Editing an antibody against a cupin domain protein

The target is a cupin domain-containing protein from Streptosporangiaceae. The site spans its N-terminal strand, nearby strands bearing acidic and hydrophobic side chains, and the surrounding loops.

Target sequence: EVVTFRHPGGGSARLLVGTDAPAILELWDWRLGPGEHHDGDAHPAGTREMLTVLEGQLTLSVYGRSHVVGPGEAVVFSADRPHRYANEHDEPLRFVMVVTEPPAPPDVLAENPHMTDE

Starting antibody Fv: VH: QVHLVQSGSELKKPGASVKVSCKASGYTFTKQVIKWVRQAPGQGLEWMGWIKVKNRFAAYAQGFTGRFVFSLDTSVDTAFLEISSLKTEDTGIYYCATTEIDDDGSDDDPWITKDVWGRGTLVTVSS VL: QSVLTQPPSASGTPGQSVNISCSGSSSKIGYYKIYWYQQLPGTAPKLLIYRNNKRPSGVPDRFSGSKSDTSASLAISGLRSEDEADYYCATLRRRTGIVLFGGGTKLTVL

Structure prediction before any mutation:
């Protein structure tokens, strides 16, 4: 099931391919025009994102600070907290991103959080 | 009390456009995610996508990435679905629904804390 | 395309119990949380069951949900004529908001 995300300014994110559960791994193609940004909500616990910039300059905000990622550079971060991708430059930004989600706990155990071995 | 009021039925010819409205009342519009669902005559429910009111970020299911546009007018708490280049297979009832997002970040469950649906807008496309 | 398979129809008589199934692959059913919607004739869908087995406020306790490895089930006990409706299972992914509906089951109360 493919989905396309769109921003009002014309930026987009396309899910190119993903794996089935439980080892969820997704490949995304992100495009942000000059001055555009995307605020990411905290994703499920343990979610990680890895990206590499193909064109333009990405300003990634996470962990309370900002990082500039240029063409050919790559970063990985924990996406289970608020984060932001921004294009603060005059050129189009394009980056490719991998998302991994950890397996969800079994539904039977999810209703009884006090019944863990730990 | 939360309500979604949808615009009335539309009868269109192929190639035309239609804009369905979905007006929200009774709660904070900016916290909402507006979902769009299509139901062709005699068929099941088909998820088309959603739009977040806060930032206008939208998601479109495969098959709805071309001629379908979700938009908002936050001055009147209204979401819109526009369908261009209408085809006869676009005939159906179009529902809007709202789900308030739990943005705690610690909850792995789906975001549903409220489930409010409009009554649907029938769009008929006939040659 | 639906990955959730429901029988196209089900029937029962008033007072009976009926189960409506929703099946798929074990990794897709067991991994995802299941939702159930009721669509009374001529009306919009209404959420009956969320997160496999929870009821929203206002839904009678004669509606219940369960889930196993490869299936989910909506059980309706004390069946009433007003339960005649279409019933849909669905999955929702939190991070992307992707929703997949089952094909629906038309319940007839005889």
């Amino acid at each position: 099931e493919v989905v396309t995300f769109r921003h009002p300014g014309g930026g987009s994110a396309r899910l190119l391919v993903g794996t089935d559960a439980p080892a969820i791994l997704e490949l995304w193609d992100w495009r942000l025009g000059p001055g555009e940004h995307h605020d990411g909500d905290a994703h499920p616990a343990g979610t990680r994102e890895m990206l590499t910039v193909l064109e333009g300059q990405l300003t990634l905000s996470v962990y309370g600070r900002s990082h500039v990622v240029g063409p050919g550079e790559a970063v990985v971060f924990s996406a289970d907290r608020p984060h932001r991708y921004a294009n603060e430059h005059d050129e189009p930004l394009r980056f490719v991103m991998v998302v991994t989600e950890p397996p969800a706990p079994p539904d039977v155990l999810a209703e009884n959080p006090h019944m863990t071995d730990e | 009390q939360v309500h979604l009021v949808q615009s009335g039925s539309e009868l269109k010819k192929p190639g035309a456009s239609v804009k369905v409205s979905c007006k929200a009342s009774g709660y904070t519009f900016t916290k909402q995610v507006i979902k769009w669902v299509r139901q062709a005559p005699g068929q099941g429910l088909e998820w088309m996508g959603w739009i977040k009111v806060k930032n206008r970020f939208a998601a479109y299911a495969q098959g709805f990435t071309g001629r379908f546009v979700f938009s908002l007018d936050t001055s009147v708490d209204t979401a819109f679905l526009e369908i261009s280049s209408l085809k006869t297979e676009d005939t159906g009832i179009y529902y809007c629904a709202t789900t308030e997002i739990d943005d705690d970040g610690s909850d792995d469950d789906p975001w549903i804390t409220k489930d409010v649906w409009g009554r649907g807008t029938l769009v008929t496309v006939s040659s | 395309q639906s990955v959730l398979t429901q029988p196209p129809s089900a029937s029962g008589t008033p007072g009976q119990s009926v189960n409506i199934s929703c099946s798929g692959s074990s990794s897709k059913i067991g991994y995802y949380k299941i939702y159930w919607y009721q669509q009374l004739p001529g009306t919009a869908p209404k959420l009956l069951i969320y997160r496999n087995n929870k009821r929203p406020s206002g839904v009678p306790d004669r509606f219940s949900g369960s889930k196993s490895d490869t299936s989910a089930s909506l059980a309706i006990s004390g069946l009433r004529s007003e339960d005649e409706a279409d019933y849909y299972c669905a999955t929702l992914r939190r991070r992307t908001g992707i929703v997949l509906f089952g094909g629906g089951t038309k319940l007839t109360v005889l």

Numbering is sequential along each chain. Binder residues are marked VH or VL, and unmarked residues belong to the target. All structures and outcomes here are computed predictions, with no measured affinities behind them. The starting design is the initial running best.

Which better describes the VH R56V/VL R94T variant: a stronger binder than the running best, or a weaker one? Neither; it is predicted to bind about equivalently. In CDR-H2, valine rests against P8 as arginine did. In CDR-L3, VL R94 only grazes A42, H43 and P44, and threonine grazes just P44. The pose shifts and the salt bridge from VL K28 to D20 disappears at no evident cost. Neither edit is kept.

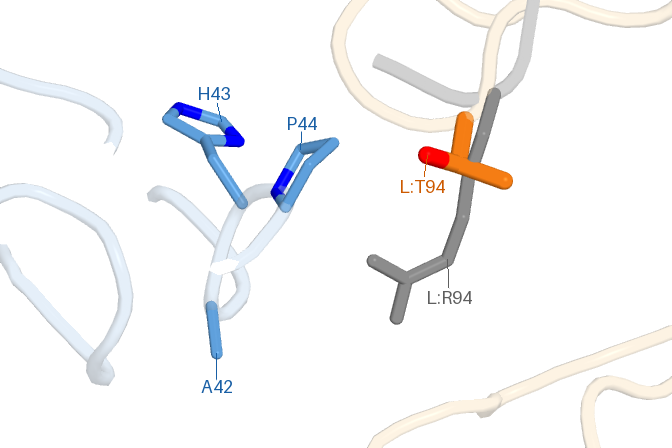
VL R94T, with the old side chain in gray, the new one in orange, and target A42, H43 and P44 in blue. Dashes in these pictures mark polar contacts in a single prediction; the text follows the consensus of the predictions, so the two can differ.

Is this binder improved by VH A58V/VL I98A? It appears not; predicted binding worsens. The backbone hydrogen bond from VH position 58 in CDR-H2 to R6 survives, but in CDR-L3 alanine gives up isoleucine's packing against E1 and V3. The binder moves, and VL Y31 loses I24 and P103. Lost packing may contribute, though the two edits cannot be judged separately. Both are dropped.

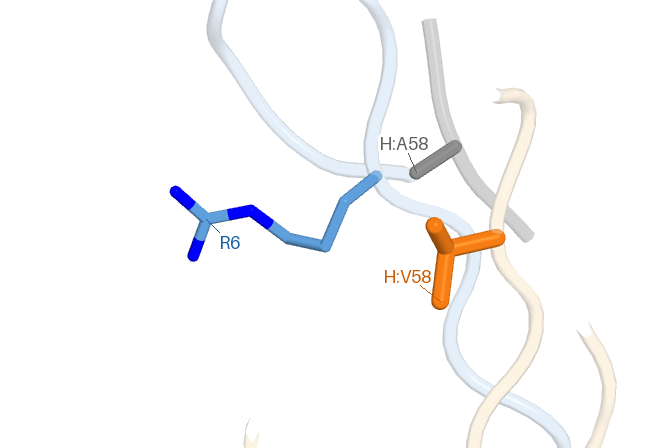
VH A58V beside target R6.

Should the VL G97Y variant bind the target worse than the running best? No, it is expected to bind about the same. This CDR-L3 glycine has no stable contact, and tyrosine only brushes D41, while VH T65 gains contact with T4. There seems to be room for a ring but little for it to grip, and the running best stays unchanged.

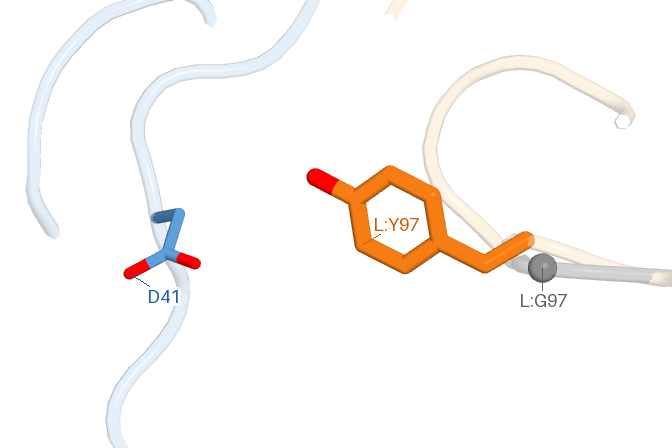
VL G97Y with target D41.

Does the VL N52E variant lose affinity for the target? No, predicted affinity is roughly preserved. The CDR-L2 asparagine lies at the edge of contact with D107, and glutamate makes no lasting contact, as might be expected of like charges. The pose changes and VL S27 gains a hydrogen bond to D20. Little seems to be at stake, and the edit is not kept.

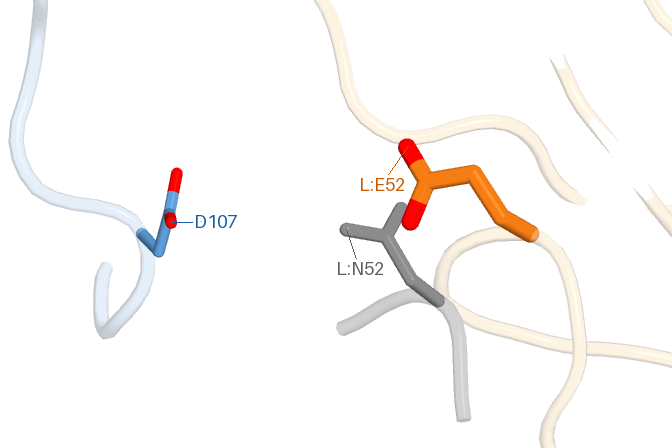
VL N52E with target D107.

Does the VL R95K variant bind the target less well than the running best? Yes, less well in the prediction. This CDR-L3 arginine forms salt bridges with both E26 and E101 while lying against H43 and V99. Lysine keeps those last two neighbors but pairs with E49 instead, in a shifted pose. Positive charge alone is apparently insufficient: arginine's broad guanidinium group can span two carboxylates more readily than lysine's amine. Arginine stays.

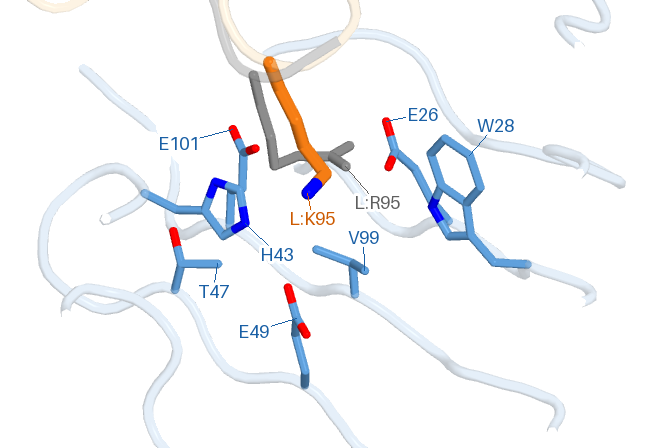
VL R95K among target E26, H43, E49, V99 and E101.

Is the VL Y32G/VL R95N variant a stronger binder than the running best, or a weaker one? A weaker one, as modelled. Short, neutral asparagine cannot make the salt bridges to E26 and E101. VL Y32 in CDR-L1 has only glancing contacts to lose, but its neighbor VL Y31 comes away from I24, P103 and A104 as the binder moves. The missing bridges are a plausible cause, although the glycine may contribute. Both edits are discarded.

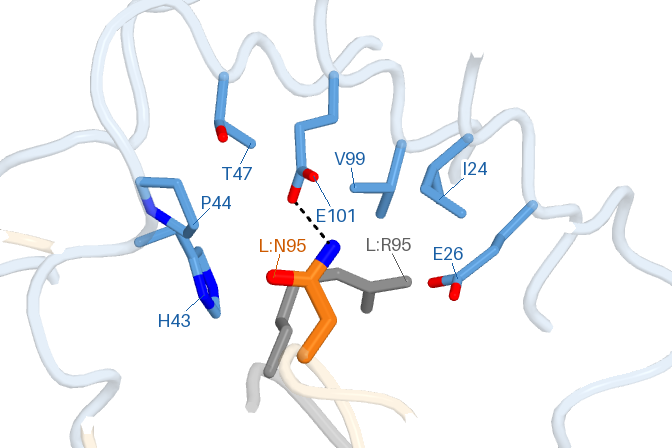
VL R95N among target I24, E26, P44 and E101.

Is this binder improved by VH G105F? It appears not; predicted binding hardly changes. In CDR-H3, phenylalanine turns a faint contact with A42 into packing against A42 and P82, while VL Y31 loses P103. Added hydrophobic contact here brings no net benefit, so glycine remains.

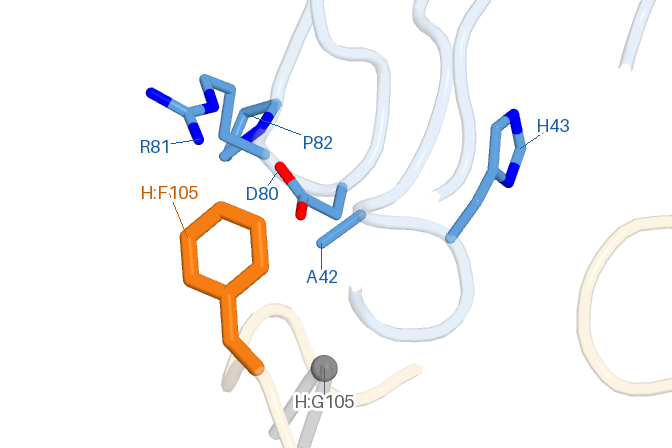
VH G105F near target A42 and P82.

Should the VL R95G variant bind worse than the running best? Yes, it is predicted to be far worse. Glycine removes the whole side chain that bridges E26 and E101 and lies against H43 and V99, and the complex can no longer be modelled reliably. With the lysine and asparagine variants, this suggests that VL R95 anchors the interface. It is retained.

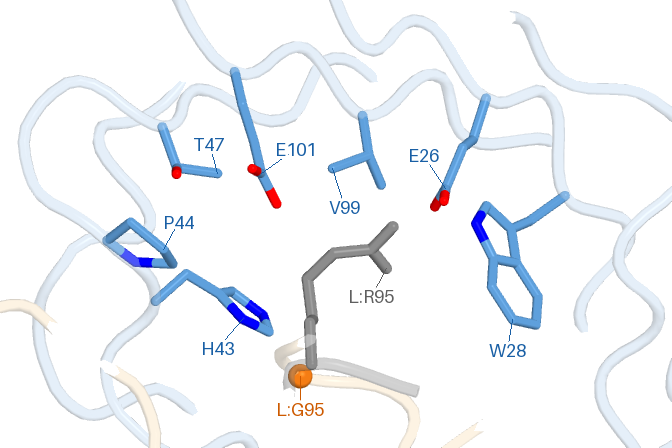
VL R95G with target E26, H43, V99 and E101.

Does the VH A58H variant lose affinity for the target? Yes, computed affinity falls. Histidine preserves the backbone hydrogen bond to R6 and adds packing against that residue, while E1 trades contact with VL I98 for VH Q62. These contacts do not explain the loss. Alanine stays.

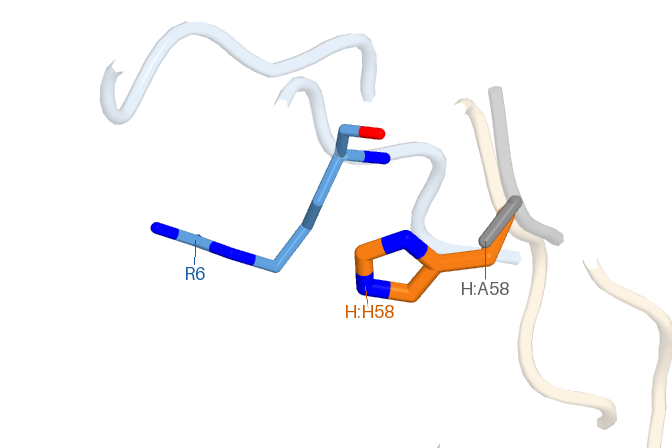
VH A58H beside target R6.

Does the VH W50V/VL T96F variant bind less well than the running best? Yes, it is predicted to. VH W50 in CDR-H2 and VL T96 in CDR-L3 both press against F5. Afterward neither position does, although the new phenylalanine retains contact with W28. The binder resettles and gains contacts, including a salt bridge from VH K54 to D41. Uncovering the F5 ring may outweigh these gains, but neither edit can be singled out, and neither is kept.

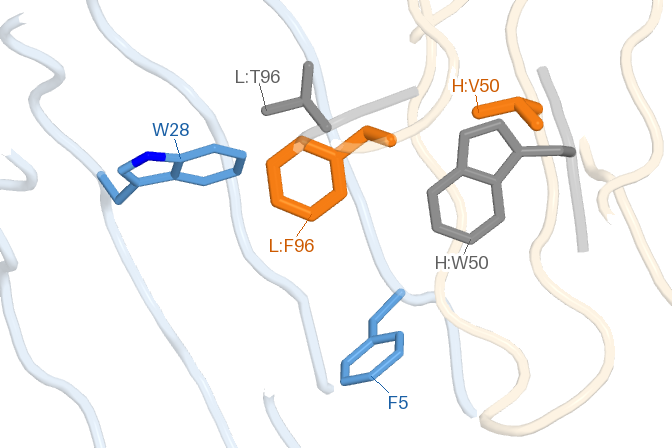
VH W50V/VL T96F around target F5 and W28.

Which better describes the VL K28I/VL G97Y variant: stronger than the running best, or weaker? It is predicted to be a stronger binder. The CDR-L1 lysine gives up its salt bridge to D20, and neither new side chain holds a contact with the target. Elsewhere, VL Y31 gains a hydrogen bond to the A104 backbone and VH T65 meets T4. Since VL G97Y alone changes little, the gain probably needs VL K28I, by itself or in combination, perhaps through the way CDR-L1 sits. Both edits enter the running best.

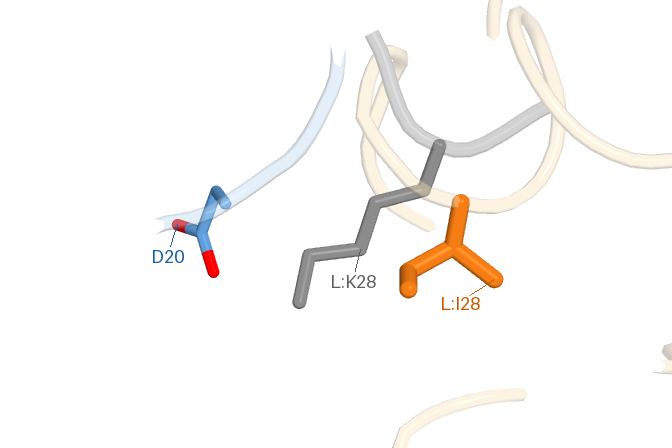
VL K28I with target D20.

Is this binder improved by VL I98W? It appears not; modelled binding worsens. Tryptophan keeps isoleucine's contact with V3 and also reaches E1, but the pose shifts and VL Y31 loses its hydrogen bond to A104. The large ring may gain local contact at the expense of the overall fit. Isoleucine stays.

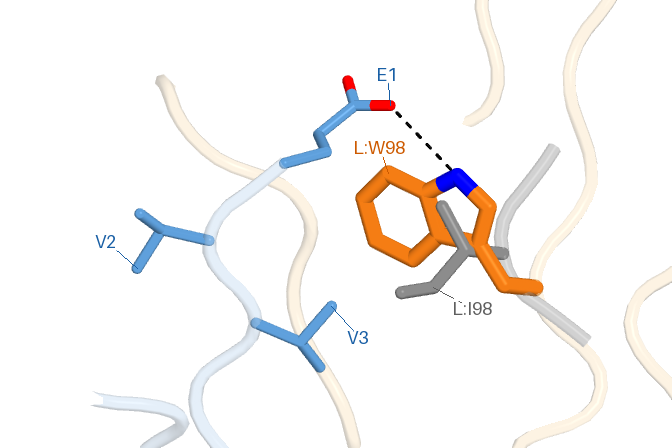
VL I98W beside target E1, V2 and V3.

Should the VH F57I variant bind worse than the running best? No, it is expected to bind better. The CDR-H2 phenylalanine touches F5, R6, H7, W30 and H38, whereas isoleucine packs only against H7. VL Y31 gains a hydrogen bond to the P102 backbone, but other contacts go, including a salt bridge from VL K33 to D107. A smaller branched side chain may fit this strand more comfortably, though the contacts give no clear reason. The edit is carried forward.

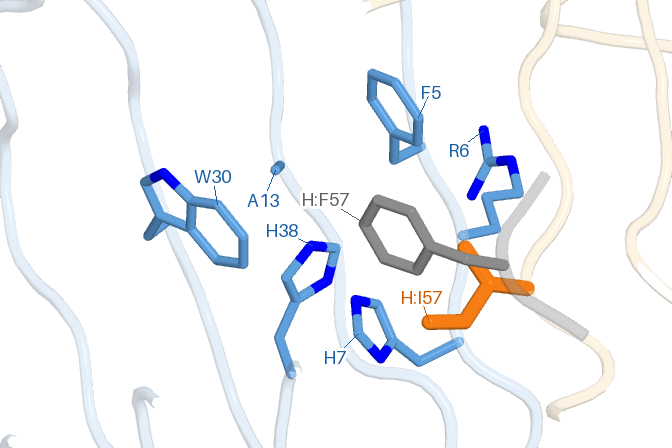
VH F57I among target F5, R6, H7, W30 and H38.

Does the VH K52N variant lose affinity for the target? No, it gains predicted affinity. This CDR-H2 lysine pairs with D41 in the starting design but has no stable partner in the running best, and asparagine has none either. VL S27 gains a hydrogen bond to the A21 backbone, while VL Y31 loses contacts with P102 and P103. Any benefit seems indirect, possibly from removing an unpaired charge near the interface. The edit joins the running best.

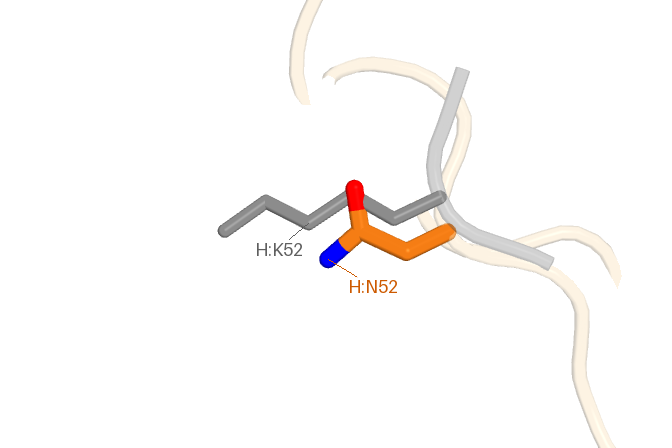
VH K52N, with no target residue close enough to be drawn.

Does the VH A58N/VL K33L variant bind less well than the running best? Yes, far less well by prediction. The backbone hydrogen bond to R6 again persists. VL K33 in CDR-L1 is once more paired with D107 in the running best, and leucine loses both the salt bridge and the packing there. As the binder shifts, VH I57 loses a contact with F5, VL S27 its bond to A21, and VL Y31 its contact with I24. Either edit could be responsible, given the earlier losses in variants that enlarge VH A58. Neither is kept.

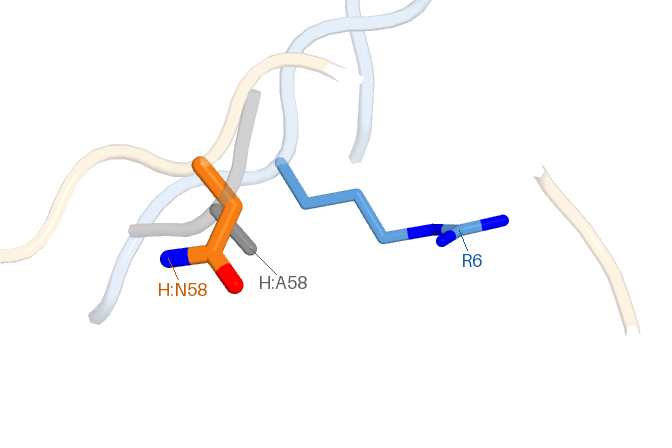
VH A58N beside target R6.

The overall best design carries VH K52N/VH F57I/VL K28I/VL G97Y. It is predicted to bind far better than the start, with a confidently modelled interface.

Final sequence: VH: QVHLVQSGSELKKPGASVKVSCKASGYTFTKQVIKWVRQAPGQGLEWMGWINVKNRIAAYAQGFTGRFVFSLDTSVDTAFLEISSLKTEDTGIYYCATTEIDDDGSDDDPWITKDVWGRGTLVTVSS VL: QSVLTQPPSASGTPGQSVNISCSGSSSIIGYYKIYWYQQLPGTAPKLLIYRNNKRPSGVPDRFSGSKSDTSASLAISGLRSEDEADYYCATLRRRTYIVLFGGGTKLTVL

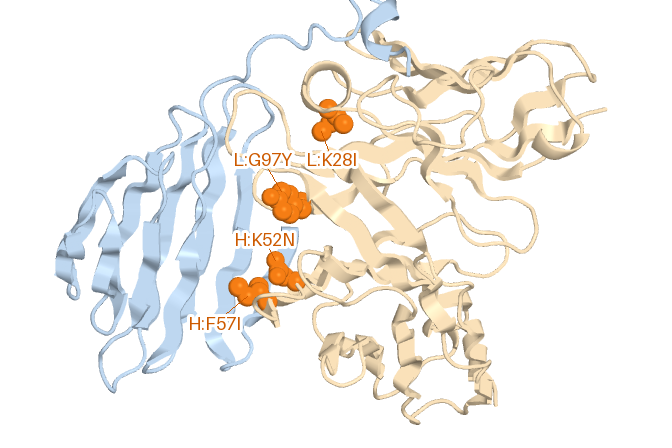
The whole final complex, with the target in pale blue, the binder in pale orange, and side chains that differ from the start as orange spheres.

What does this target want from a binder? The predictions favor, most clearly, arginine at VL position 95 to bridge E26 and E101. In the best model, VL K33 and VL K67 also offer positive charge to D107, and the VL Y31 ring lies across A21, P22, I24 and A104. The target's N-terminal strand is held by backbone hydrogen bonds from VH A58, VH Y60 and VH Q62, while VH I57, VH A59 and VL T96 pack around F5.

Along that strand, the predictions favor modest side chains: alanine at VH position 58 and isoleucine at VH position 57 and VL position 98. They also favor asparagine at VH position 52 and, alongside VL Y97, isoleucine at VL position 28, so not every starting salt bridge needs preserving. They argue against replacing VL R95, enlarging VH A58 or VL I98, and, less certainly because the edits come in pairs, removing the charge of VL K33 or altering VH W50 and VL T96 together.